A nanobody against the charged strand surface of heat shock protein 15

The site on heat shock protein 15 poses a problem of mixed chemistry. Its strands, loops and adjoining helix place acidic and basic side chains close together, with small nonpolar patches between them. A binder has to cover these groups while compensating for the water it displaces.

The target sequence is: MASPESSSPAPIRADVWLWAARFFKTRSLAKQAIDGGKIDLNDGSCKPAKAVHVGDVFRISRGEERLEVEVLALSDKRGPASAAQALYRESEASIAARDAAKAQRKLVGAMAPPGRPDKQARRELRRLKDFM

The starting binder, a nanobody, is: QLQLVESGGGLVQPGGSLRLSCEASGFILSDSATYWYRQAPGKQRELVAFITSVGYTRYADSVKGRFTISRDNAKNTVYLQMNSLRPEDTAIYYCAKKEIVQTEFEKYWGKGTPVTVSS

Modelled complex:
């Protein structure tokens, strides 16, 4: 029996990988994010079927969240969180920006004009200022 | 102030070599991916190569095997070693980096360094 003429294994699609890595709850949501321009692959536009390779860089926009992740491994299966986390490494700049954005959202909420500010929120605000 | 400054461009004959440098100030280049682009006259800017924060490298098909991207973290500098240069490599070469500012990705470009490959 002859080997199939186009016999390479099916590539791992961007929408599948993003779902497998648990950046989106469903493949349909991953596809919607890609179609909506929320996903860059290697600093360029991305189609849901785009093949993913180790060393690729995704930039992901999810609501207010902005992430940059590097592909470390490929999978077409969605496993537990620990397996998903092994598929990528988030860049240090991305982690720092996400942490800063999270802290700023909490700070803005604590700075809403209430009658009296929360003591714990003021303590955390001072820590953020020191860090800044 | 955040800056990327390219250098090392020039006039070179086909088959020659050049090494481009991109020195950063205000950025830490090793904390995310850094990119080399080029733009030939009358053409759109195109991605040439990039290096990730962990050091993986990727190349456009047109330059694979001829160009090598690298990073020196101590000098906060990314390099593009260009060998076996061809006339079609003639372009202005730009260093680029994206940063996350508040809730947006912002892209920063250097001013570019011109490369001419001609007899």

Nothing here is measured: all structures and effects on binding are computed predictions. Numbering is sequential along each chain and follows no antibody scheme. Each trial mutates the best design so far, called the reference, and is compared with it.

Trial 1 makes p.Lys98Tyr in the binder's CDR3 loop, and the variant is predicted to bind more tightly. Lys98 forms salt bridges with target Asp40 and Asp43, but also lies against the positive charge of target Arg59. Tyrosine gives up the bridges, keeps contact with Arg59 and hydrogen bonds to it. A neutral aromatic group plausibly suits this neighbour better, even though binder Ala33 and Tyr35 lose some contacts. The mutation is carried forward.

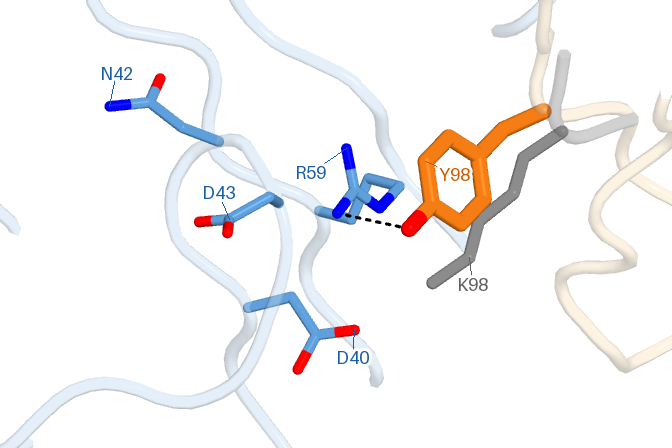
The p.Lys98Tyr site is shown with the old side chain gray, the new one orange, and target Asp40, Asn42, Asp43 and Arg59 blue. Dashes in these pictures mark polar contacts in a single prediction; the text follows the consensus of the predictions, so the two can differ.

Trial 2 introduces p.Phe105Gly in CDR3 and ranks far worse. In the reference, the phenyl ring rests on target strand residues Arg59, Ile60, Arg66 and Leu67. The glycine variant has no reliable modelled position on the target. Removing the ring probably leaves this surface uncovered, and may also loosen the loop.

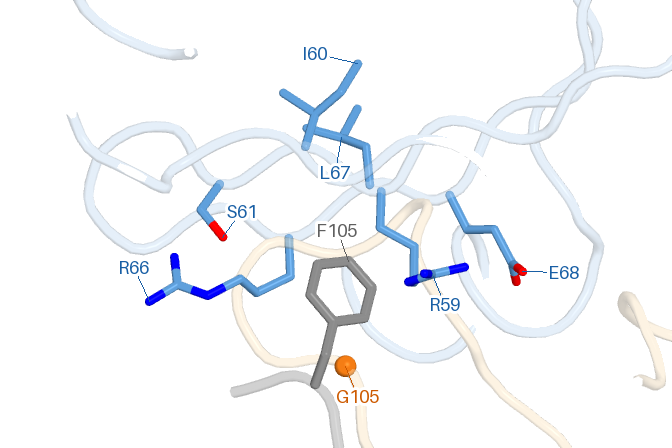
The p.Phe105Gly variant is laid onto the reference pose beside target Arg59, Ile60, Arg66 and Leu67.

Trial 3 pairs p.Asp31Lys in CDR1 with p.Ser53His in CDR2, and predicted binding is far weaker. Lys31 preserves the backbone hydrogen bonds to target Glu92 and Ala93. His53 loses serine's hydrogen bonds to target Glu70, instead lying against Glu70, Glu90 and Ser91 and bonding to the backbone of Arg89. That exchange may be costly, but the two mutations are not tested separately.

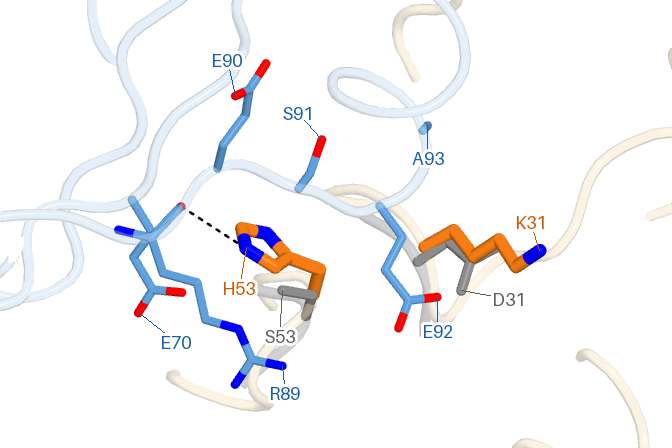
The mutations p.Asp31Lys and p.Ser53His appear with target Glu70 and Arg89 through Ala93.

In trial 4, p.Tyr98Asp in CDR3 ranks far worse. Tyr98 both touches and hydrogen bonds to target Arg59, whereas the aspartate variant cannot be placed with confidence. An acid might seem a natural partner for arginine, but target Asp43 and Glu68 are also nearby. Since both lysine and aspartate trail tyrosine, this spot appears to prefer a large neutral group to either charge.

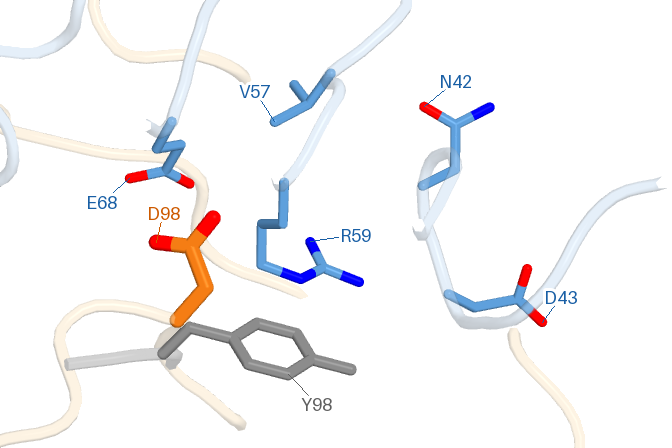
An overlay on the reference pose shows p.Tyr98Asp near target Asp43, Arg59 and Glu68.

Trial 5 makes p.Tyr35Leu in CDR1, and the result is predicted to bind far more weakly. Tyr35 hydrogen bonds to target Arg59, which a leucine side chain cannot do. No dependable complex emerges, so it is unclear whether the missing hydroxyl or the change in shape matters more.

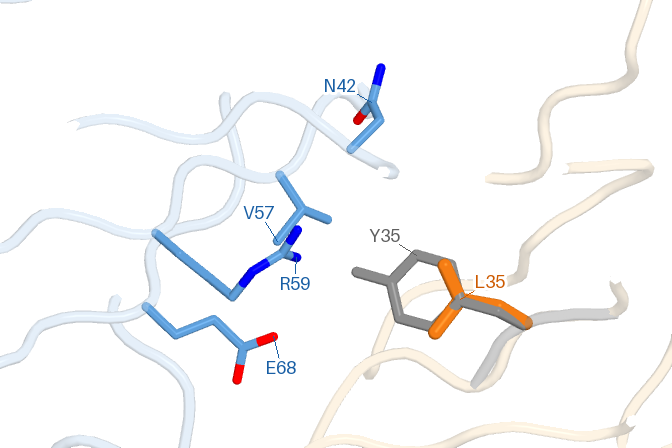
Target Asn42, Val57, Arg59 and Glu68 surround p.Tyr35Leu, superimposed on the reference pose.

Trial 6 combines p.Asp31Ala in CDR1 with p.Arg58Asn in CDR2 and ranks about the same. Ala31 retains the bonds to target Glu92 and Ala93, as these use only backbone atoms. Asn58 scarcely reaches target Asp56, with which arginine forms a salt bridge. Elsewhere, binder Tyr35 gains a hydrogen bond to the backbone of target Asn42, while Tyr98 loses its bond to target Arg59. The salt bridge seems dispensable in this combination, and the reference stays as it is.

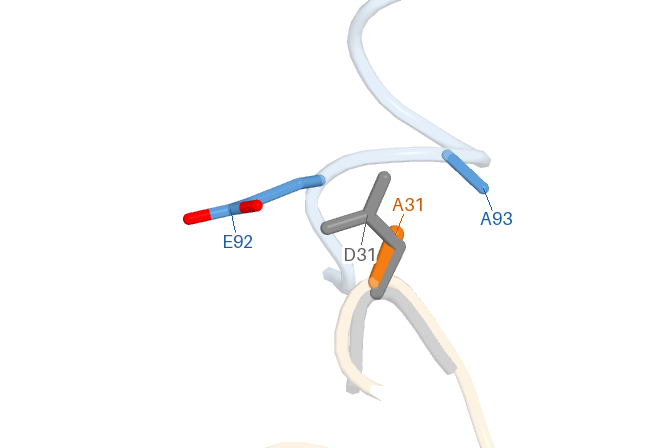
The p.Asp31Ala site is shown beside target Glu92 and Ala93.

With p.Phe105Tyr in CDR3, trial 7 ranks far worse. Only a hydroxyl is added to the ring that covers target Arg59, Ile60, Arg66 and Leu67, yet the binding arrangement becomes uncertain. The site may lack room for the extra oxygen, or may bury it without a hydrogen-bonding partner.

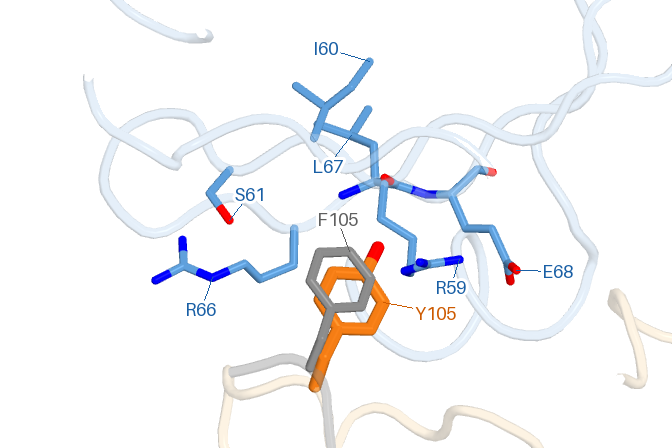
The p.Phe105Tyr variant is overlaid on the reference pose with target Arg59, Ile60, Arg66 and Leu67.

Trial 8 brings together p.Asp31Ser in CDR1 and p.Ile100Asp in CDR3, and is predicted to bind far more weakly. It yields no trustworthy geometry. Serine should still allow the backbone bonds to target Glu92 and Ala93, so suspicion falls on position 100, where isoleucine fits against target Arg66 and the helix residues Ser94 and Ala97. Burying a carboxylate there could be expensive, although the pair does not isolate that effect.

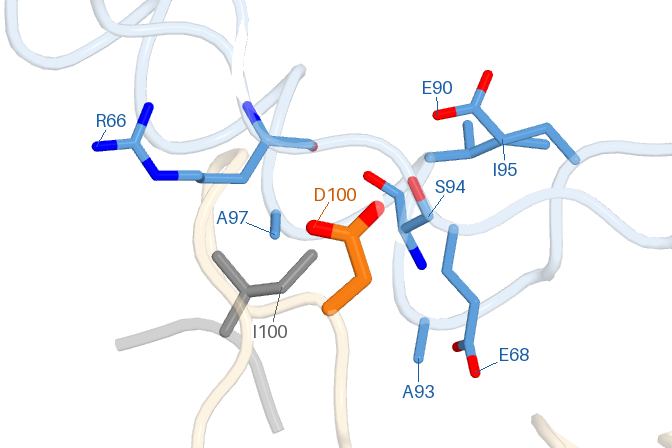
Placed on the reference pose, p.Ile100Asp is drawn with target Arg66, Glu68, Ser94 and Ala97.

Trial 9 makes p.Ser53Lys in CDR2 and p.Glu104Tyr in CDR3, leaving predicted binding essentially unchanged. Lys53 loses serine's side-chain bond to target Glu70 but keeps the backbone one. It also meets target Arg89, bonds to the backbone of Glu90 and forms a salt bridge with Glu92. Meanwhile, Tyr104 forfeits a salt bridge to target Arg66, and binder Asp31 loses its backbone bond to target Ala93. Gains and losses may cancel, and neither mutation is kept.

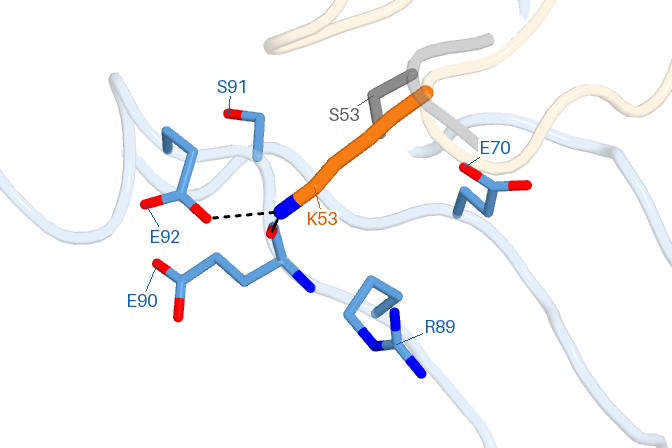
The p.Ser53Lys site appears with target Glu70 and Arg89 through Glu92.

In trial 10, p.Ser32Leu in CDR1 and p.Ser53Asn in CDR2 together rank far worse. Ser32 makes little contact, whereas leucine presses against target Val57, Glu68, Val69, Glu70 and Ser91. However, Asn53 loses the hydrogen bonds to target Glu70, and binder Asp31 loses its backbone bonds to target Glu92 and Ala93. One reading is that the added bulk displaces CDR1, trading well-aligned polar bonds for less useful contact.

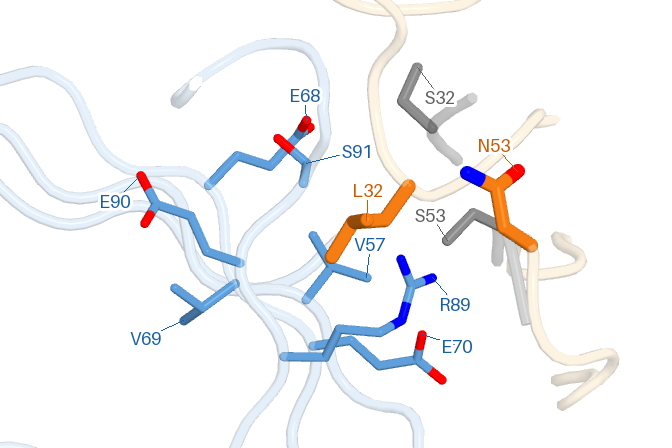
The mutations p.Ser32Leu and p.Ser53Asn are drawn with target Val57, Glu68, Val69, Glu70, Arg89 and Ser91.

Trial 11 introduces p.Phe50Gln in CDR2 and p.Phe105Gln in CDR3, and is expected to bind far more weakly. In the reference, Phe50 lies on target Asn42 and Phe105 covers the strand patch around target Ile60 and Leu67. With flexible polar amides replacing both rings, the binder finds no convincing placement. This agrees with the earlier sensitivity of position 105, so it says little about Phe50 alone.

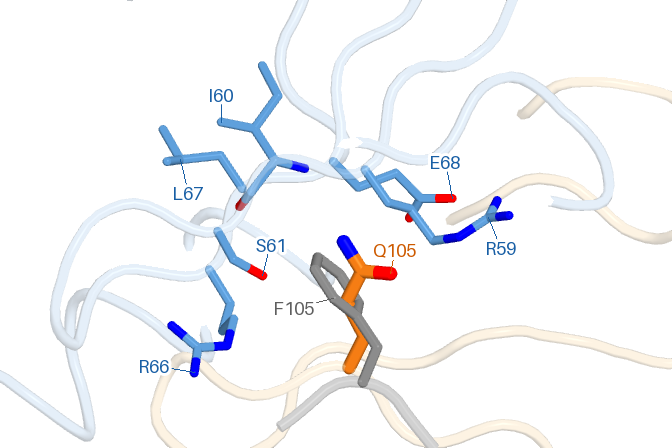
An overlay on the reference pose shows p.Phe105Gln with target Arg59, Ile60, Arg66 and Leu67.

Trial 12 combines p.Ser30Gly in CDR1 with p.Glu104Ser in CDR3 and ranks better. Position 30 has no consistent target contact before or after. Ser104 only grazes target Arg66, so glutamate's salt bridge is lost with nothing visible in its place. The contacts do not explain the gain, and neither mutation can take the credit alone. Both enter the reference.

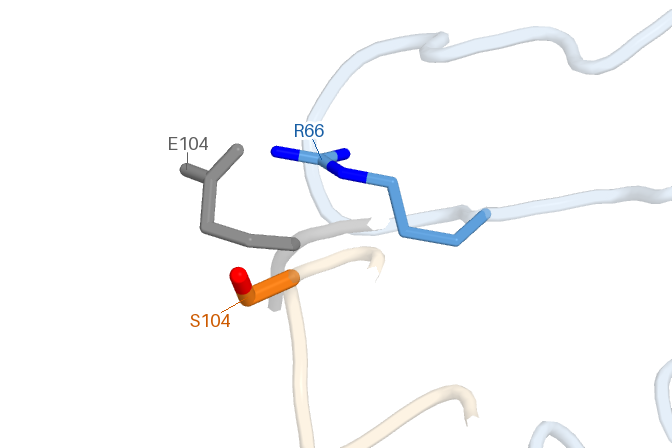
The p.Glu104Ser site is shown next to target Arg66.

Trial 13 makes p.Thr52Tyr and p.Arg58Lys, both in CDR2, and ranks far worse. Thr52 sits against target Val57 and Glu70 and hydrogen bonds to the latter, while Arg58 pairs with target Asp56. The variant's position is too uncertain to read new contacts. Because lysine preserves the charge, crowding by the much larger tyrosine is the likelier cause, though unproven.

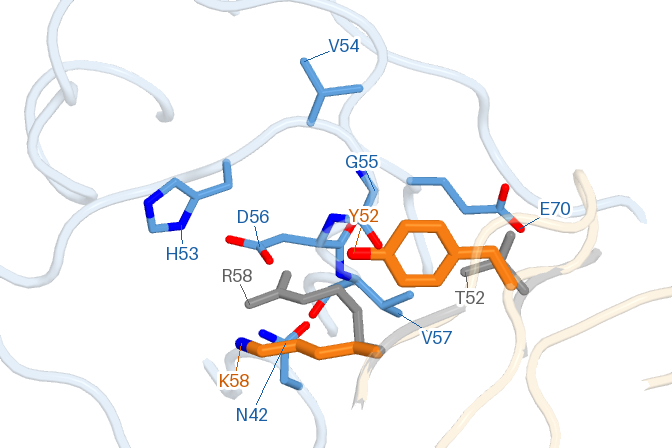
The mutations p.Thr52Tyr and p.Arg58Lys are laid onto the reference pose near target Asp56, Val57 and Glu70.

In trial 14, p.Val101Thr in CDR3 is predicted to bind more tightly. Valine has no stable target contact, and threonine only brushes target Arg66 and Ala97. The larger differences are in its neighbours: binder Ile100 moves from target Arg66 to Glu68 and Ala93, binder Gln102 meets target Ala101, and binder Thr103 leaves target Glu64. A polar residue of similar shape may help the loop settle against the helix. The new reference includes Thr101.

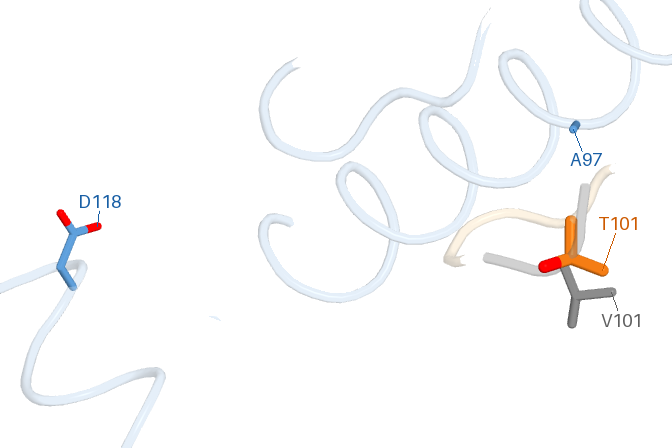
The p.Val101Thr site is drawn with target Ala97 and Asp118.

Trial 15 pairs p.Arg58Lys in CDR2 with p.Ile100Leu in CDR3 and ranks worse. Lys58 keeps the salt bridge to target Asp56, touches target Gly55 and bonds to the backbone of target Val54. Leu100 retains contact with target Ser94 but loses Glu68, Ala93 and Ala97. Hydrogen bonds from binder Ala33 to target Glu68 and from binder Tyr37 to target Asp43 also disappear. Isoleucine's branching probably fits the helix better, though a contribution from Lys58 cannot be excluded.

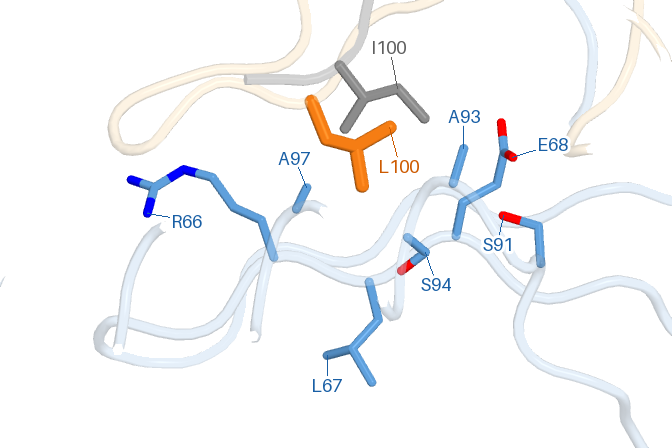
The p.Ile100Leu site appears among target Arg66, Glu68, Ala93, Ser94 and Ala97.

With p.Asp31Trp in CDR1 and p.Phe105Met in CDR3, trial 16 is predicted to bind more weakly. Trp31 maintains the backbone bonds to target Glu92 and Ala93. Met105 still covers target Arg59, Arg66 and Leu67 but exchanges Ile60 for Glu68, and binder Ala33 and Tyr37 again lose their hydrogen bonds. Nonpolar methionine seems a partial substitute for the ring, since this variant keeps a defined complex where those with glycine, tyrosine or glutamine do not. The share due to Trp31 is unknown.

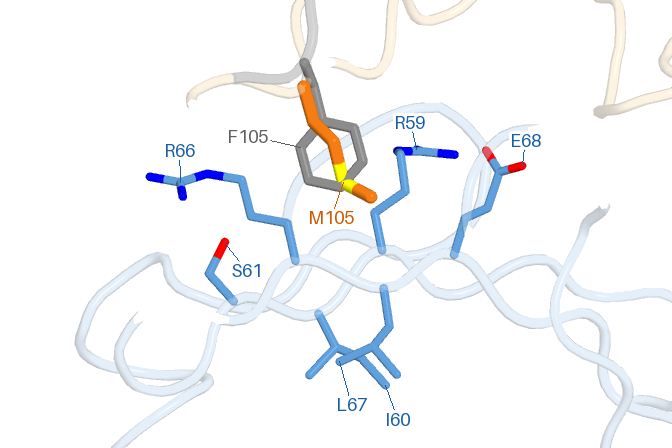
The p.Phe105Met site is shown with target Arg59, Ile60, Arg66, Leu67 and Glu68.

Trial 17 makes p.Val54Leu and p.Tyr56Asp in CDR2 and ranks better. Binder Leu54 rests on target Glu70 and Arg89, just as valine does. Binder Asp56 gives up tyrosine's contacts with target Gly55 and Leu72 and lies against target Glu70, close to a like charge. Leucine might fill its space more fully, but the contacts do not account for the gain or separate the two effects. Both mutations are kept.

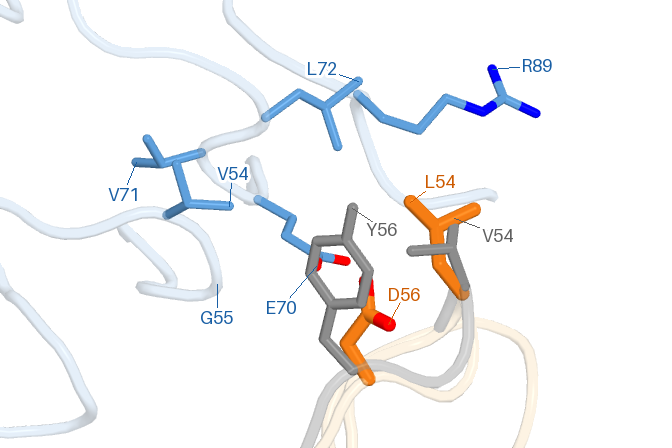
The binder mutations p.Val54Leu and p.Tyr56Asp are drawn with target Gly55, Glu70, Leu72 and Arg89.

The best design overall is that of trial 17, carrying p.Ser30Gly, p.Val54Leu, p.Tyr56Asp, p.Lys98Tyr, p.Val101Thr and p.Glu104Ser. It ranks far better than the start, and its interface is predicted with confidence.

Its sequence is: QLQLVESGGGLVQPGGSLRLSCEASGFILGDSATYWYRQAPGKQRELVAFITSLGDTRYADSVKGRFTISRDNAKNTVYLQMNSLRPEDTAIYYCAKYEITQTSFEKYWGKGTPVTVSS

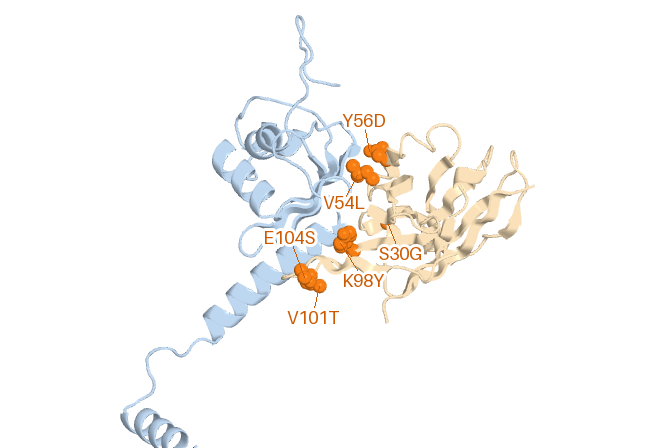
The whole final complex shows the target in pale blue and the binder in pale orange, with side chains that differ from the start as orange spheres.

For this target, the predictions favor uncharged, closely fitting side chains at the main CDR3 contacts. Phe105 covers the strand patch formed by target Arg59, Ile60, Arg66 and Leu67, and Ile100 sits where target Glu68 meets the helix. Tyr98 and the CDR1 residue Tyr35 offer rings and hydroxyls to target Asp43 and Arg59. Binder Tyr37 and Lys107 also engage that aspartate, though neither is varied here.

Elsewhere, the predictions favor preserving the backbone bonds from binder position 31 to target Glu92 and Ala93, which several side chains allow. On the evidence of paired mutations, they also favor a small residue at 32 and a compact hydrogen-bond donor at 52, facing target Glu70. Threonine is preferred to valine at 101, while Gly30 with Ser104, and Leu54 with binder Asp56, are supported only as pairs.

The changes to avoid are charge at binder position 98, an acid or altered branching at 100, loss of the tyrosine at 35, and a tiny or polar residue at 105. Salt bridges from positions 58, 98 and 104 can each be lost in a variant that ranks as well or better, so the predictions favor shape and well-placed hydrogen bonds over matching every charge on this surface.